Target: a GTP-binding protein from Pseudomonadota.

Target sequence: MNIEHHDLIHELPEHRERIHQLLTSNTHFSRLFDEYHQVTKEVERLEGLGMPVTDESISTMKGTRLKLKDELYAMIQHS

Starting nanobody, numbered sequentially along the chain: QVQLQESGGGSVQAGGSLKLSCAASGRSLSDLSVGWFRQAPGQDREFVATITRLGITVYADSVKGRFTISRDNAKNTGYLQMNSLKPEDTAVYYCAAGRRLFLITPSDVDYWGQGTQVTVSS

Modelled complex:
């Protein structure tokens, strides 16, 4: 559980308090946050396994991770 | 509990196509990822493709450009379109579903179908 919150907070340390607020108050943010970490963790697992999947699949997964991060960042900055 | 029932298997000549279906019952697939694995005699179950509950698709290198996984949540059904089939694609194909986002190894899978035979002759 704690490991799943870990990566985005370390990537955006200046937003740590805002992230914590959103995790406790916004169900949509919390779901996207979990999805971001799930995708991130799975990309890392596949890279560690020697990539038994196509390069296009990895590219798609990394693109999805980036899109989720952009959506989360937009919510963090929303007033 | 989810029950998975595959259909669409059969015999085809090399270069041919088949479309497998995986109908789920007992519960909606909408919160689950769906996958396909295959097993040739004397081999372990091998990852083929997965489509996540978010719609992300991932494929094994061995099927690159030839297979397309899809899902229709309204029909509670997953699909595997198999084109340009080769004799080495001969196997029992298993539908898979689970809570893990990517179903890459057999241990990732929560629910299995009973399998459908695909035979590709030269």
């Amino acid at each position: 559980m704690n490991i799943e919150h870990h990566d985005l907070i370390h990537e955006l340390p200046e937003h740590r308090e805002r992230i914590h607020q959103l995790l406790t108050s916004n169900t949509h943010f919390s779901r996207l946050f979990d999805e971001y970490h799930q995708v991130t963790k799975e990309v890392e697992r596949l890279e560690g396994l020697g990539m038994p999947v196509t390069d296009e699949s990895i590219s798609t997964m990394k693109g999805t991770r980036l899109k989720l991060k952009d959506e989360l960042y937009a919510m963090i900055q929303h007033s | 509990q989810v029950q998975l029932q595959e259909s669409g298997g059969g015999s085809v000549q090399a270069g041919g196509s088949l479309k497998l279906s995986c109908a789920a019952s007992g519960r909606s697939l909408s919160d689950l990822s769906v996958g396909w694995f295959r097993q040739a005699p004397g081999q372990d179950r091998e990852f083929v493709a997965t489509i996540t509950r978010l719609g992300i698709t991932v494929y094994a290198d061995s099927v690159k450009g030839r297979f397309t996984i899809s899902r229709d949540n309204a029909k509670n059904t997953g699909y595997l379109q198999m084109n340009s089939l080769k004799p080495e694609d001969t196997a029992v194909y298993y539908c898979a579903a689970g809570r893990r986002l990517f179903l890459i190894t057999p241990s990732d899978v929560d629910y299995w179908g009973q399998g459908t035979q695909v035979t590709v002759s030269s």

All structures and effects described here are predictions from a structural model, plausible but not verified by measurement.

## Candidate 1: I56->S

For the I56->S variant, the interface with the target is predicted to bind far better. In CDR2, I56 rests against target T64, whereas the smaller serine only grazes target T60 and T64. Elsewhere, the backbone of binder D31 gains a hydrogen bond to target R31, and binder R100 and L101 meet target Q38 and E35, respectively. Binder F102 leaves target E42, and binder D108 loses its salt bridge to target R45. Removing bulk may let the loops settle differently. This becomes the working design.

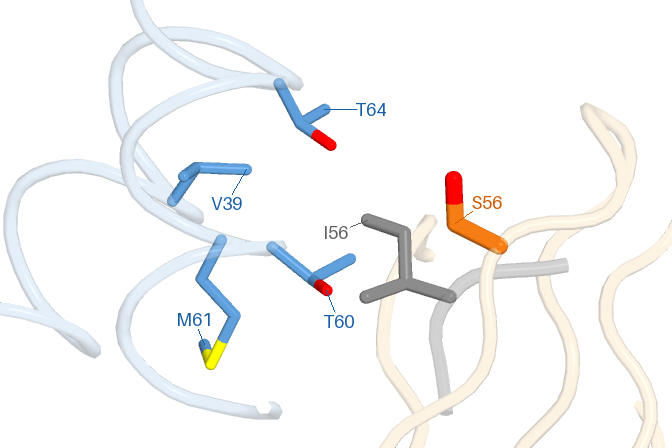
I56->S near target T60, M61 and T64, with the old side chain in gray, the new one in orange and target residues in blue. The close-ups each come from a single predicted structure, whose polar contacts are dashed; the discussion ignores those that don't recur across predictions.

## Candidate 2: V58->N and I104->Y

Carrying V58->N and I104->Y, the binder is expected to attach to the target far less firmly. In the working design, V58 in CDR2 lies against target V53, S57 and M61, and I104 in CDR3 touches target M51. The model cannot place the variant reliably, so its contacts are unknown. A polar amide or a bulky ring could each disturb these largely nonpolar contacts. Neither edit is kept.

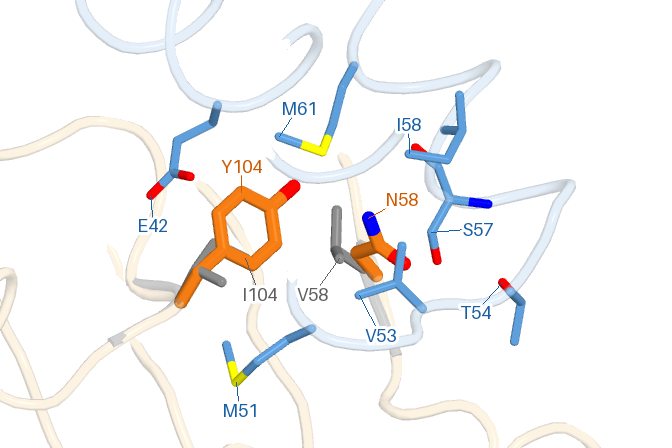
V58->N and I104->Y laid onto the earlier pose, near target M51, V53, S57 and M61.

## Candidate 3: R100->F

Under R100->F, the modelled interface with the target becomes stronger. Both side chains at this CDR3 position lean on target Q38. The new contacts come from neighbours: binder L101 reaches target V39, and binder D108 hydrogen-bonds to target Q38. An uncharged residue may help the loop seat itself here, though the contacts show no special role for the ring. The edit joins the working design.

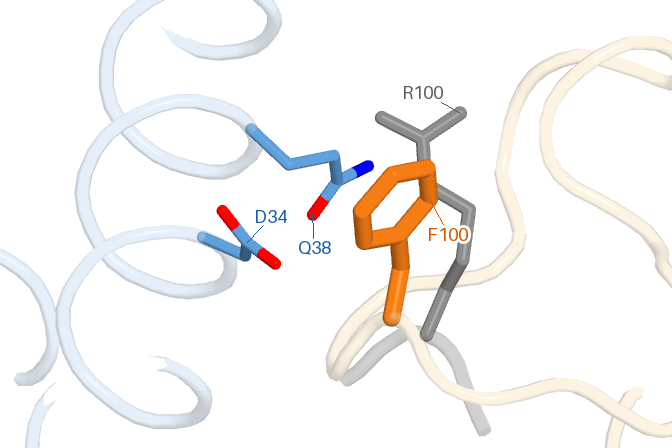
R100->F beside target D34 and Q38.

## Candidate 4: F102->W

For the F102->W variant, predicted binding at the interface is far worse. F102 in CDR3 nestles among target V39, M61 and T64, while its backbone hydrogen-bonds to target Q38. With tryptophan, no dependable pose emerges. The larger indole probably overfills a space that accommodates a phenyl ring. F102 stays.

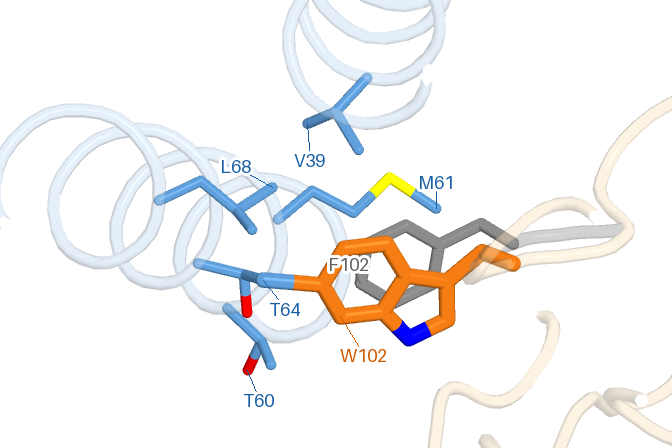
F102->W among target V39, M61, T64 and L68.

## Candidate 5: T105->Y

Carrying T105->Y, the binder is predicted to hold the target less firmly. T105 in CDR3 hydrogen-bonds to target E42 and R45. Tyrosine lies against both and extends to target M51, but the hydrogen bonds disappear. Broader contact seems a poor exchange for polar pairing with these charged residues. The edit is dropped.

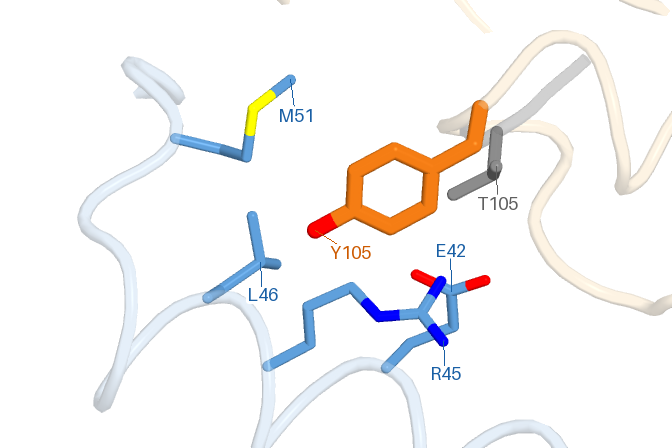
T105->Y near target E42, R45 and M51.

## Candidate 6: Y59->F and T105->R

Under Y59->F and T105->R, the interface is expected to become stronger. Position 59 in CDR2 hydrogen-bonds through its backbone to the backbone of target T54 and to target S57, and both bonds survive removal of the hydroxyl. R105 trades the threonine's hydrogen bonds for close contact with target E42 and R45, despite sharing the charge of R45. Binder I104 also meets target E42. The contacts do not reveal which edit supplies the gain, and both enter the working design.

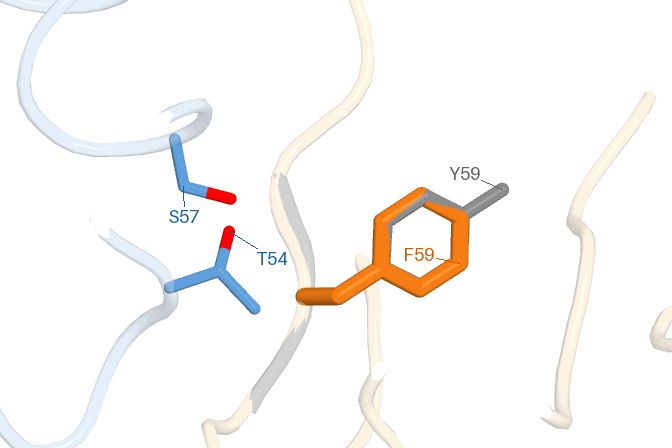
Y59->F beside target T54 and S57.

## Candidate 7: V58->P and L101->S

For the V58->P and L101->S variant, the interface is computed to bind far worse. V58 covers target V53, S57 and M61, and L101 in CDR3 contacts target E35 and V39. The variant's position on the target is uncertain. Proline could distort the backbone next to the hydrogen bonds of binder F59, and serine gives up the leucine's nonpolar surface, but the two effects cannot be separated. Both edits are discarded.

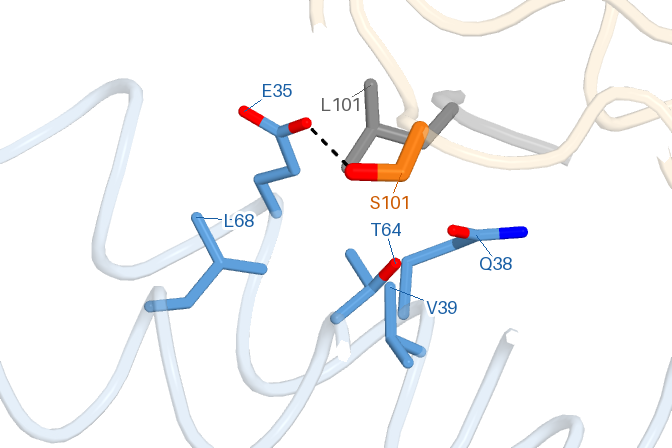
L101->S near target E35, Q38 and V39.

## Candidate 8: I104->F

Carrying I104->F, the binder is modelled as attaching less firmly. I104 touches target E42 and M61, and phenylalanine adds target L46 and M51. Binder L101 gains a backbone hydrogen bond to target Q38. Binder R105 forms a salt bridge with target E42 but no longer lies snugly against E42 or R45. The ring may crowd its neighbour, outweighing the added contact. I104 stays.

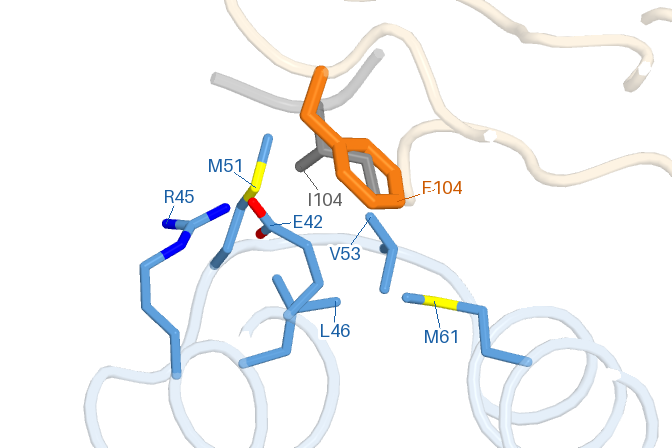
I104->F among target E42, L46, M51 and M61.

## Candidate 9: F102->S

Under F102->S, the predicted interface becomes far weaker. The contacts of F102 with target V39, M61 and T64 vanish, and the pose shifts. Serine hydrogen-bonds to target E42, and its backbone to target E42 and R45. Binder R53 exchanges its salt bridge to target E35 for a hydrogen bond to target Q38, and binder D31 releases target R31. The new polar bonds apparently cannot replace the ring as a hydrophobic anchor. The edit is not kept.

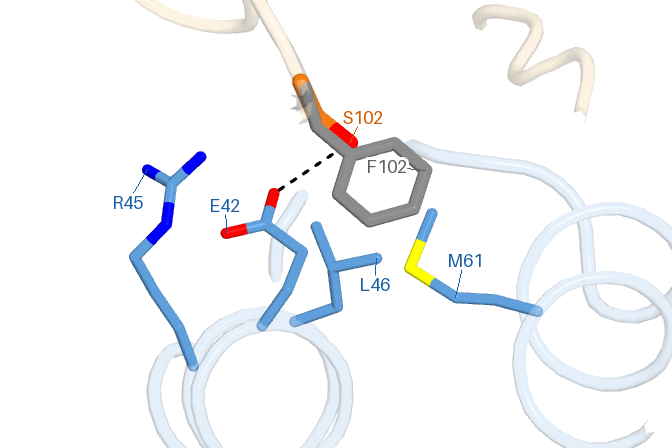
F102->S near target E42, R45 and M61, with the old binder laid onto the new pose.

## Candidate 10: F100->R and I104->L

For the F100->R and I104->L variant, the interface is predicted to bind about as well as before. Arginine keeps the contact with target Q38, and leucine keeps those with target E42 and M61. Binder R105 now meets target E42 through a salt bridge, while binder V58 slips off target M61. Since R100->F helped earlier, either leucine offsets the reversal or position 100 matters less in this setting. The working design is unchanged.

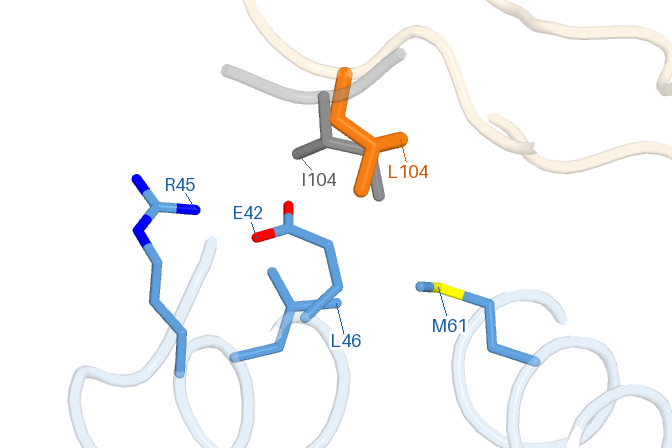
I104->L near target E42, L46 and M61.

## Candidate 11: F102->L and R105->A

Carrying F102->L and R105->A, the binder is expected to grip the target far less firmly. The pose shifts, and position 102 leaves target V39 and T64 for E42 and L46, keeping M61 and adding a backbone hydrogen bond to target R45. Alanine makes no lasting contact where R105 met target E42 and R45. Binder D31 and F100 also lose target R31 and Q38, respectively. The shift resembles that under F102->S, which hints at the missing ring, though either edit may contribute. Neither is kept.

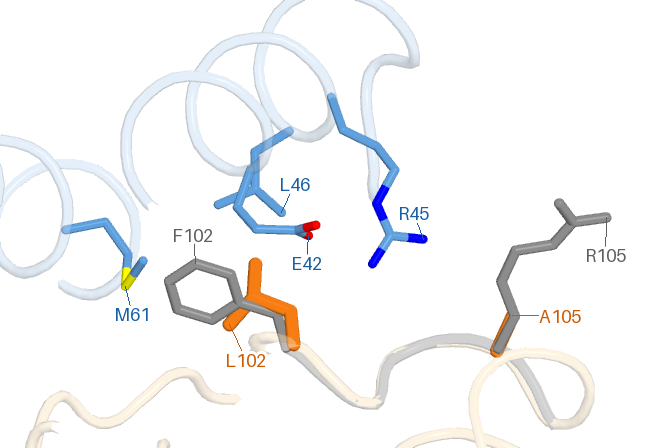
F102->L and R105->A near target E42, R45, L46 and M61, with the old binder laid onto the new pose.

## Candidate 12: I104->N

Under I104->N, the computed interface becomes far weaker. Isoleucine rests against target E42 and M61. Asparagine hydrogen-bonds to E42 and touches target M51 but loses M61, while binder R105 gains a salt bridge to target E42. An amide is costly to strip of water, and probably suits this methionine-lined surface poorly even with a hydrogen bond. I104 stays.

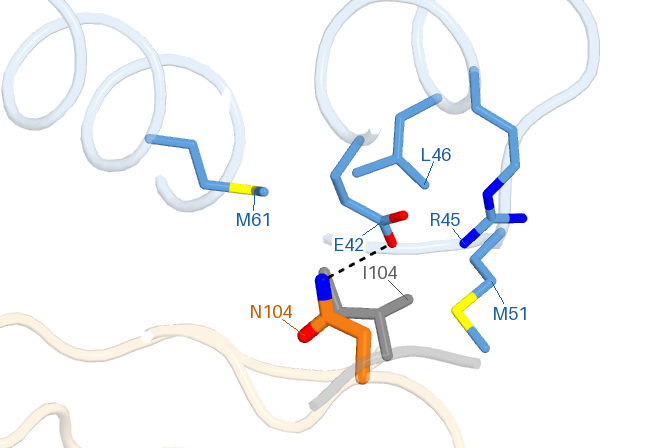
I104->N near target E42, M51 and M61.

## Candidate 13: D108->T

For the D108->T variant, the interface with the target is predicted to bind better. D108 in CDR3 now sits close to target E42, which is also negative. Threonine has no persistent contact with the target. Binder R105 forms a salt bridge with target E42, although it and binder I104 both lie less snugly against that residue. Relief of charge repulsion is the likely benefit. The edit is carried into the working design.

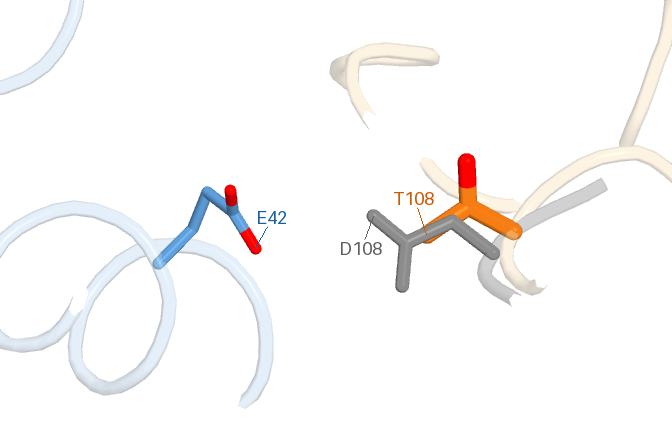
D108->T near target E42.

## Candidate 14: V58->A

Carrying V58->A, the binder is expected to attach with about equal firmness. Valine contacts target V53, S57 and M61, while alanine just brushes S57. Those side-chain contacts therefore seem dispensable. The earlier losses involving position 58 may reflect the particular replacements or their accompanying edits. V58 is retained.

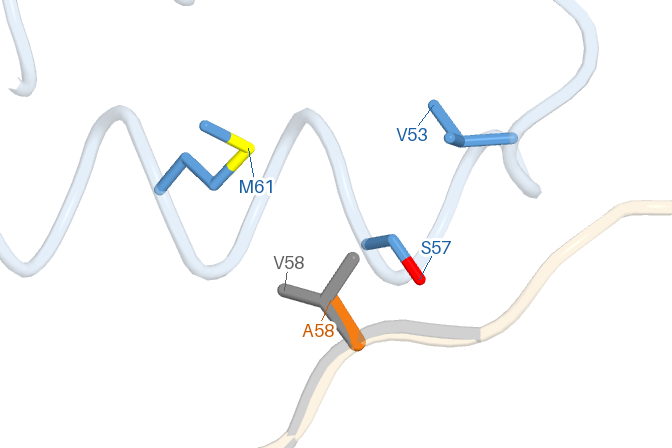
V58->A beside target V53, S57 and M61.

## Candidate 15: R105->H

Under R105->H, the modelled interface becomes weaker. Arginine forms a salt bridge with target E42 while lying along target R45. Histidine keeps the contact with R45 but loses the bridge, and binder I104 touches target E42 again. Shorter and mostly neutral, histidine is probably a poorer partner for the glutamate. R105 stays.

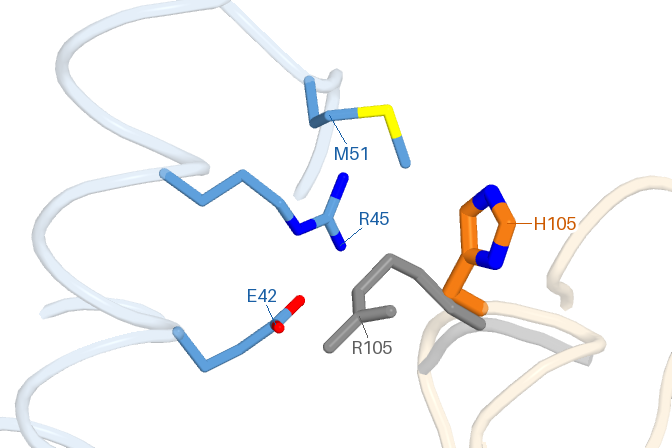
R105->H near target E42 and R45.

## Candidate 16: I104->P and R105->T

For the I104->P and R105->T variant, predicted binding is far worse. In the working design, I104 sits against target L46 and M61, and R105 pairs with target E42. The model finds no convincing placement for the variant. Threonine was accommodated at 105 in earlier designs, so suspicion falls on proline constraining the loop, but that edit is not tested alone. Both are dropped.

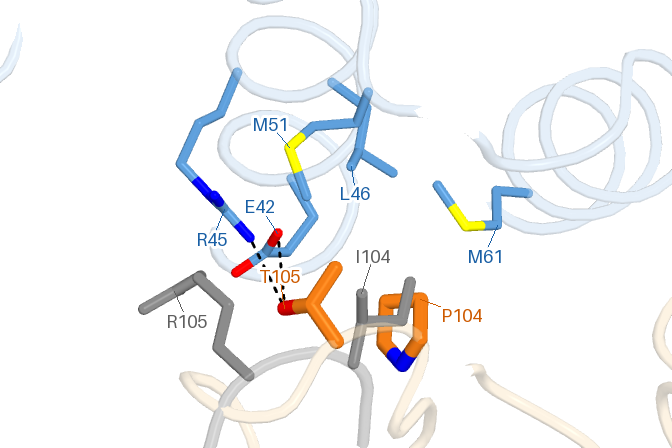
I104->P and R105->T near target E42, R45, L46 and M61.

## Candidate 17: I104->V

Carrying I104->V, the binder is predicted to attach about as firmly as before. The shorter valine gives up target L46 and M61 and touches target E42, against which binder R105 also settles. A modest aliphatic side chain seems sufficient here, even when its partners change. The working design keeps I104.

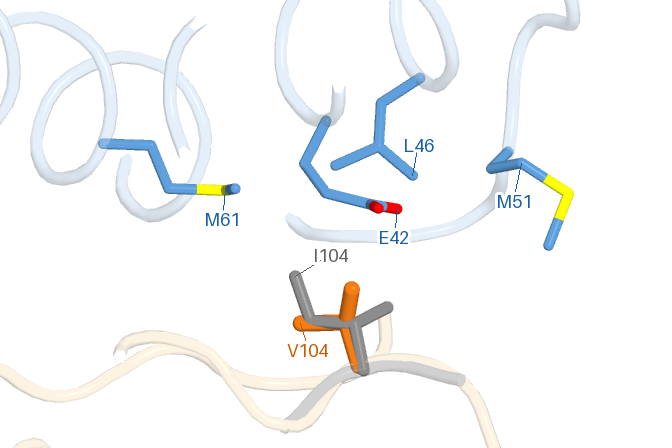
I104->V near target E42, L46 and M61.

## Candidate 18: F100->P

Under F100->P, the computed interface becomes neither appreciably stronger nor weaker. Proline rests against target Q38 just as phenylalanine does, which suggests that this contact does not need an aromatic ring. F100 is retained.

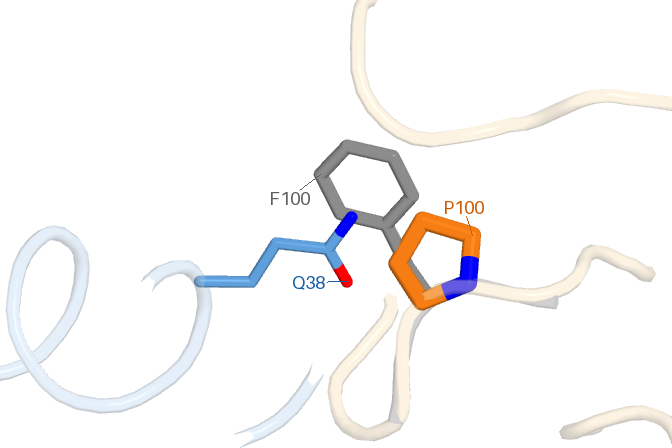
F100->P beside target Q38.

## The resulting design

The best design overall is candidate 13, which carries I56->S, Y59->F, R100->F, T105->R and D108->T. Its interface is modelled with confidence, and it is predicted to bind far better than the starting nanobody.

Final sequence: QVQLQESGGGSVQAGGSLKLSCAASGRSLSDLSVGWFRQAPGQDREFVATITRLGSTVFADSVKGRFTISRDNAKNTGYLQMNSLKPEDTAVYYCAAGRFLFLIRPSTVDYWGQGTQVTVSS

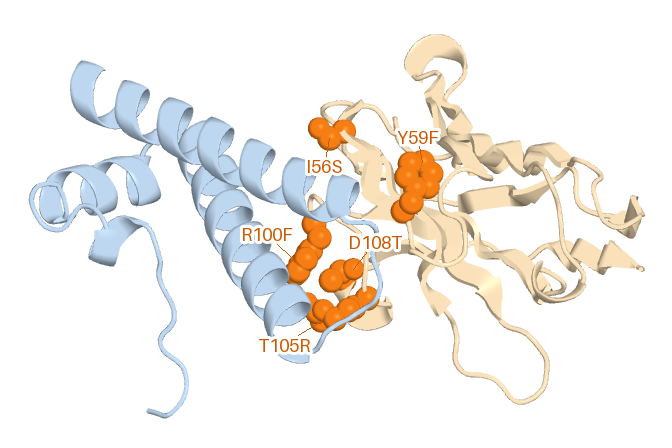
The whole final complex, with the target in pale blue, the binder in pale orange and side chains that differ from the start as orange spheres.

## What the target wants

The predictions favor a hydrophobic core supplied by CDR3. Binder position 102 prefers phenylalanine against target V39, M61 and T64, with both larger and smaller replacements faring much worse. Position 104, near target L46 and M61, favors an aliphatic side chain such as isoleucine or valine, and probably leucine. Binder L101 covers target E35 and V39, though its contribution is not isolated.

Around target E42, the predictions favor a polar partner at binder position 105, such as a salt-bridging arginine, and neutral threonine over aspartate at 108. At position 56, near target T64, serine is much preferred to isoleucine. Position 100 accepts phenylalanine or proline, and 58 accepts valine or alanine.

The rest of the modelled interface is worth preserving. The backbones of binder F59 and D61 pair with those of target T54 and P52, respectively, while framework residues F47 and K64 of the binder rest on target V53 and T54. Binder R53 forms a salt bridge with target E35, and the backbone of binder D31 bonds to target R31.

The predictions argue against resizing the ring at 102, placing phenylalanine or a polar amide at 104, putting tyrosine or histidine at 105, and leaving a negative charge near target E42. Proline at 58 or 104 is also suspect, although each appears only alongside another edit.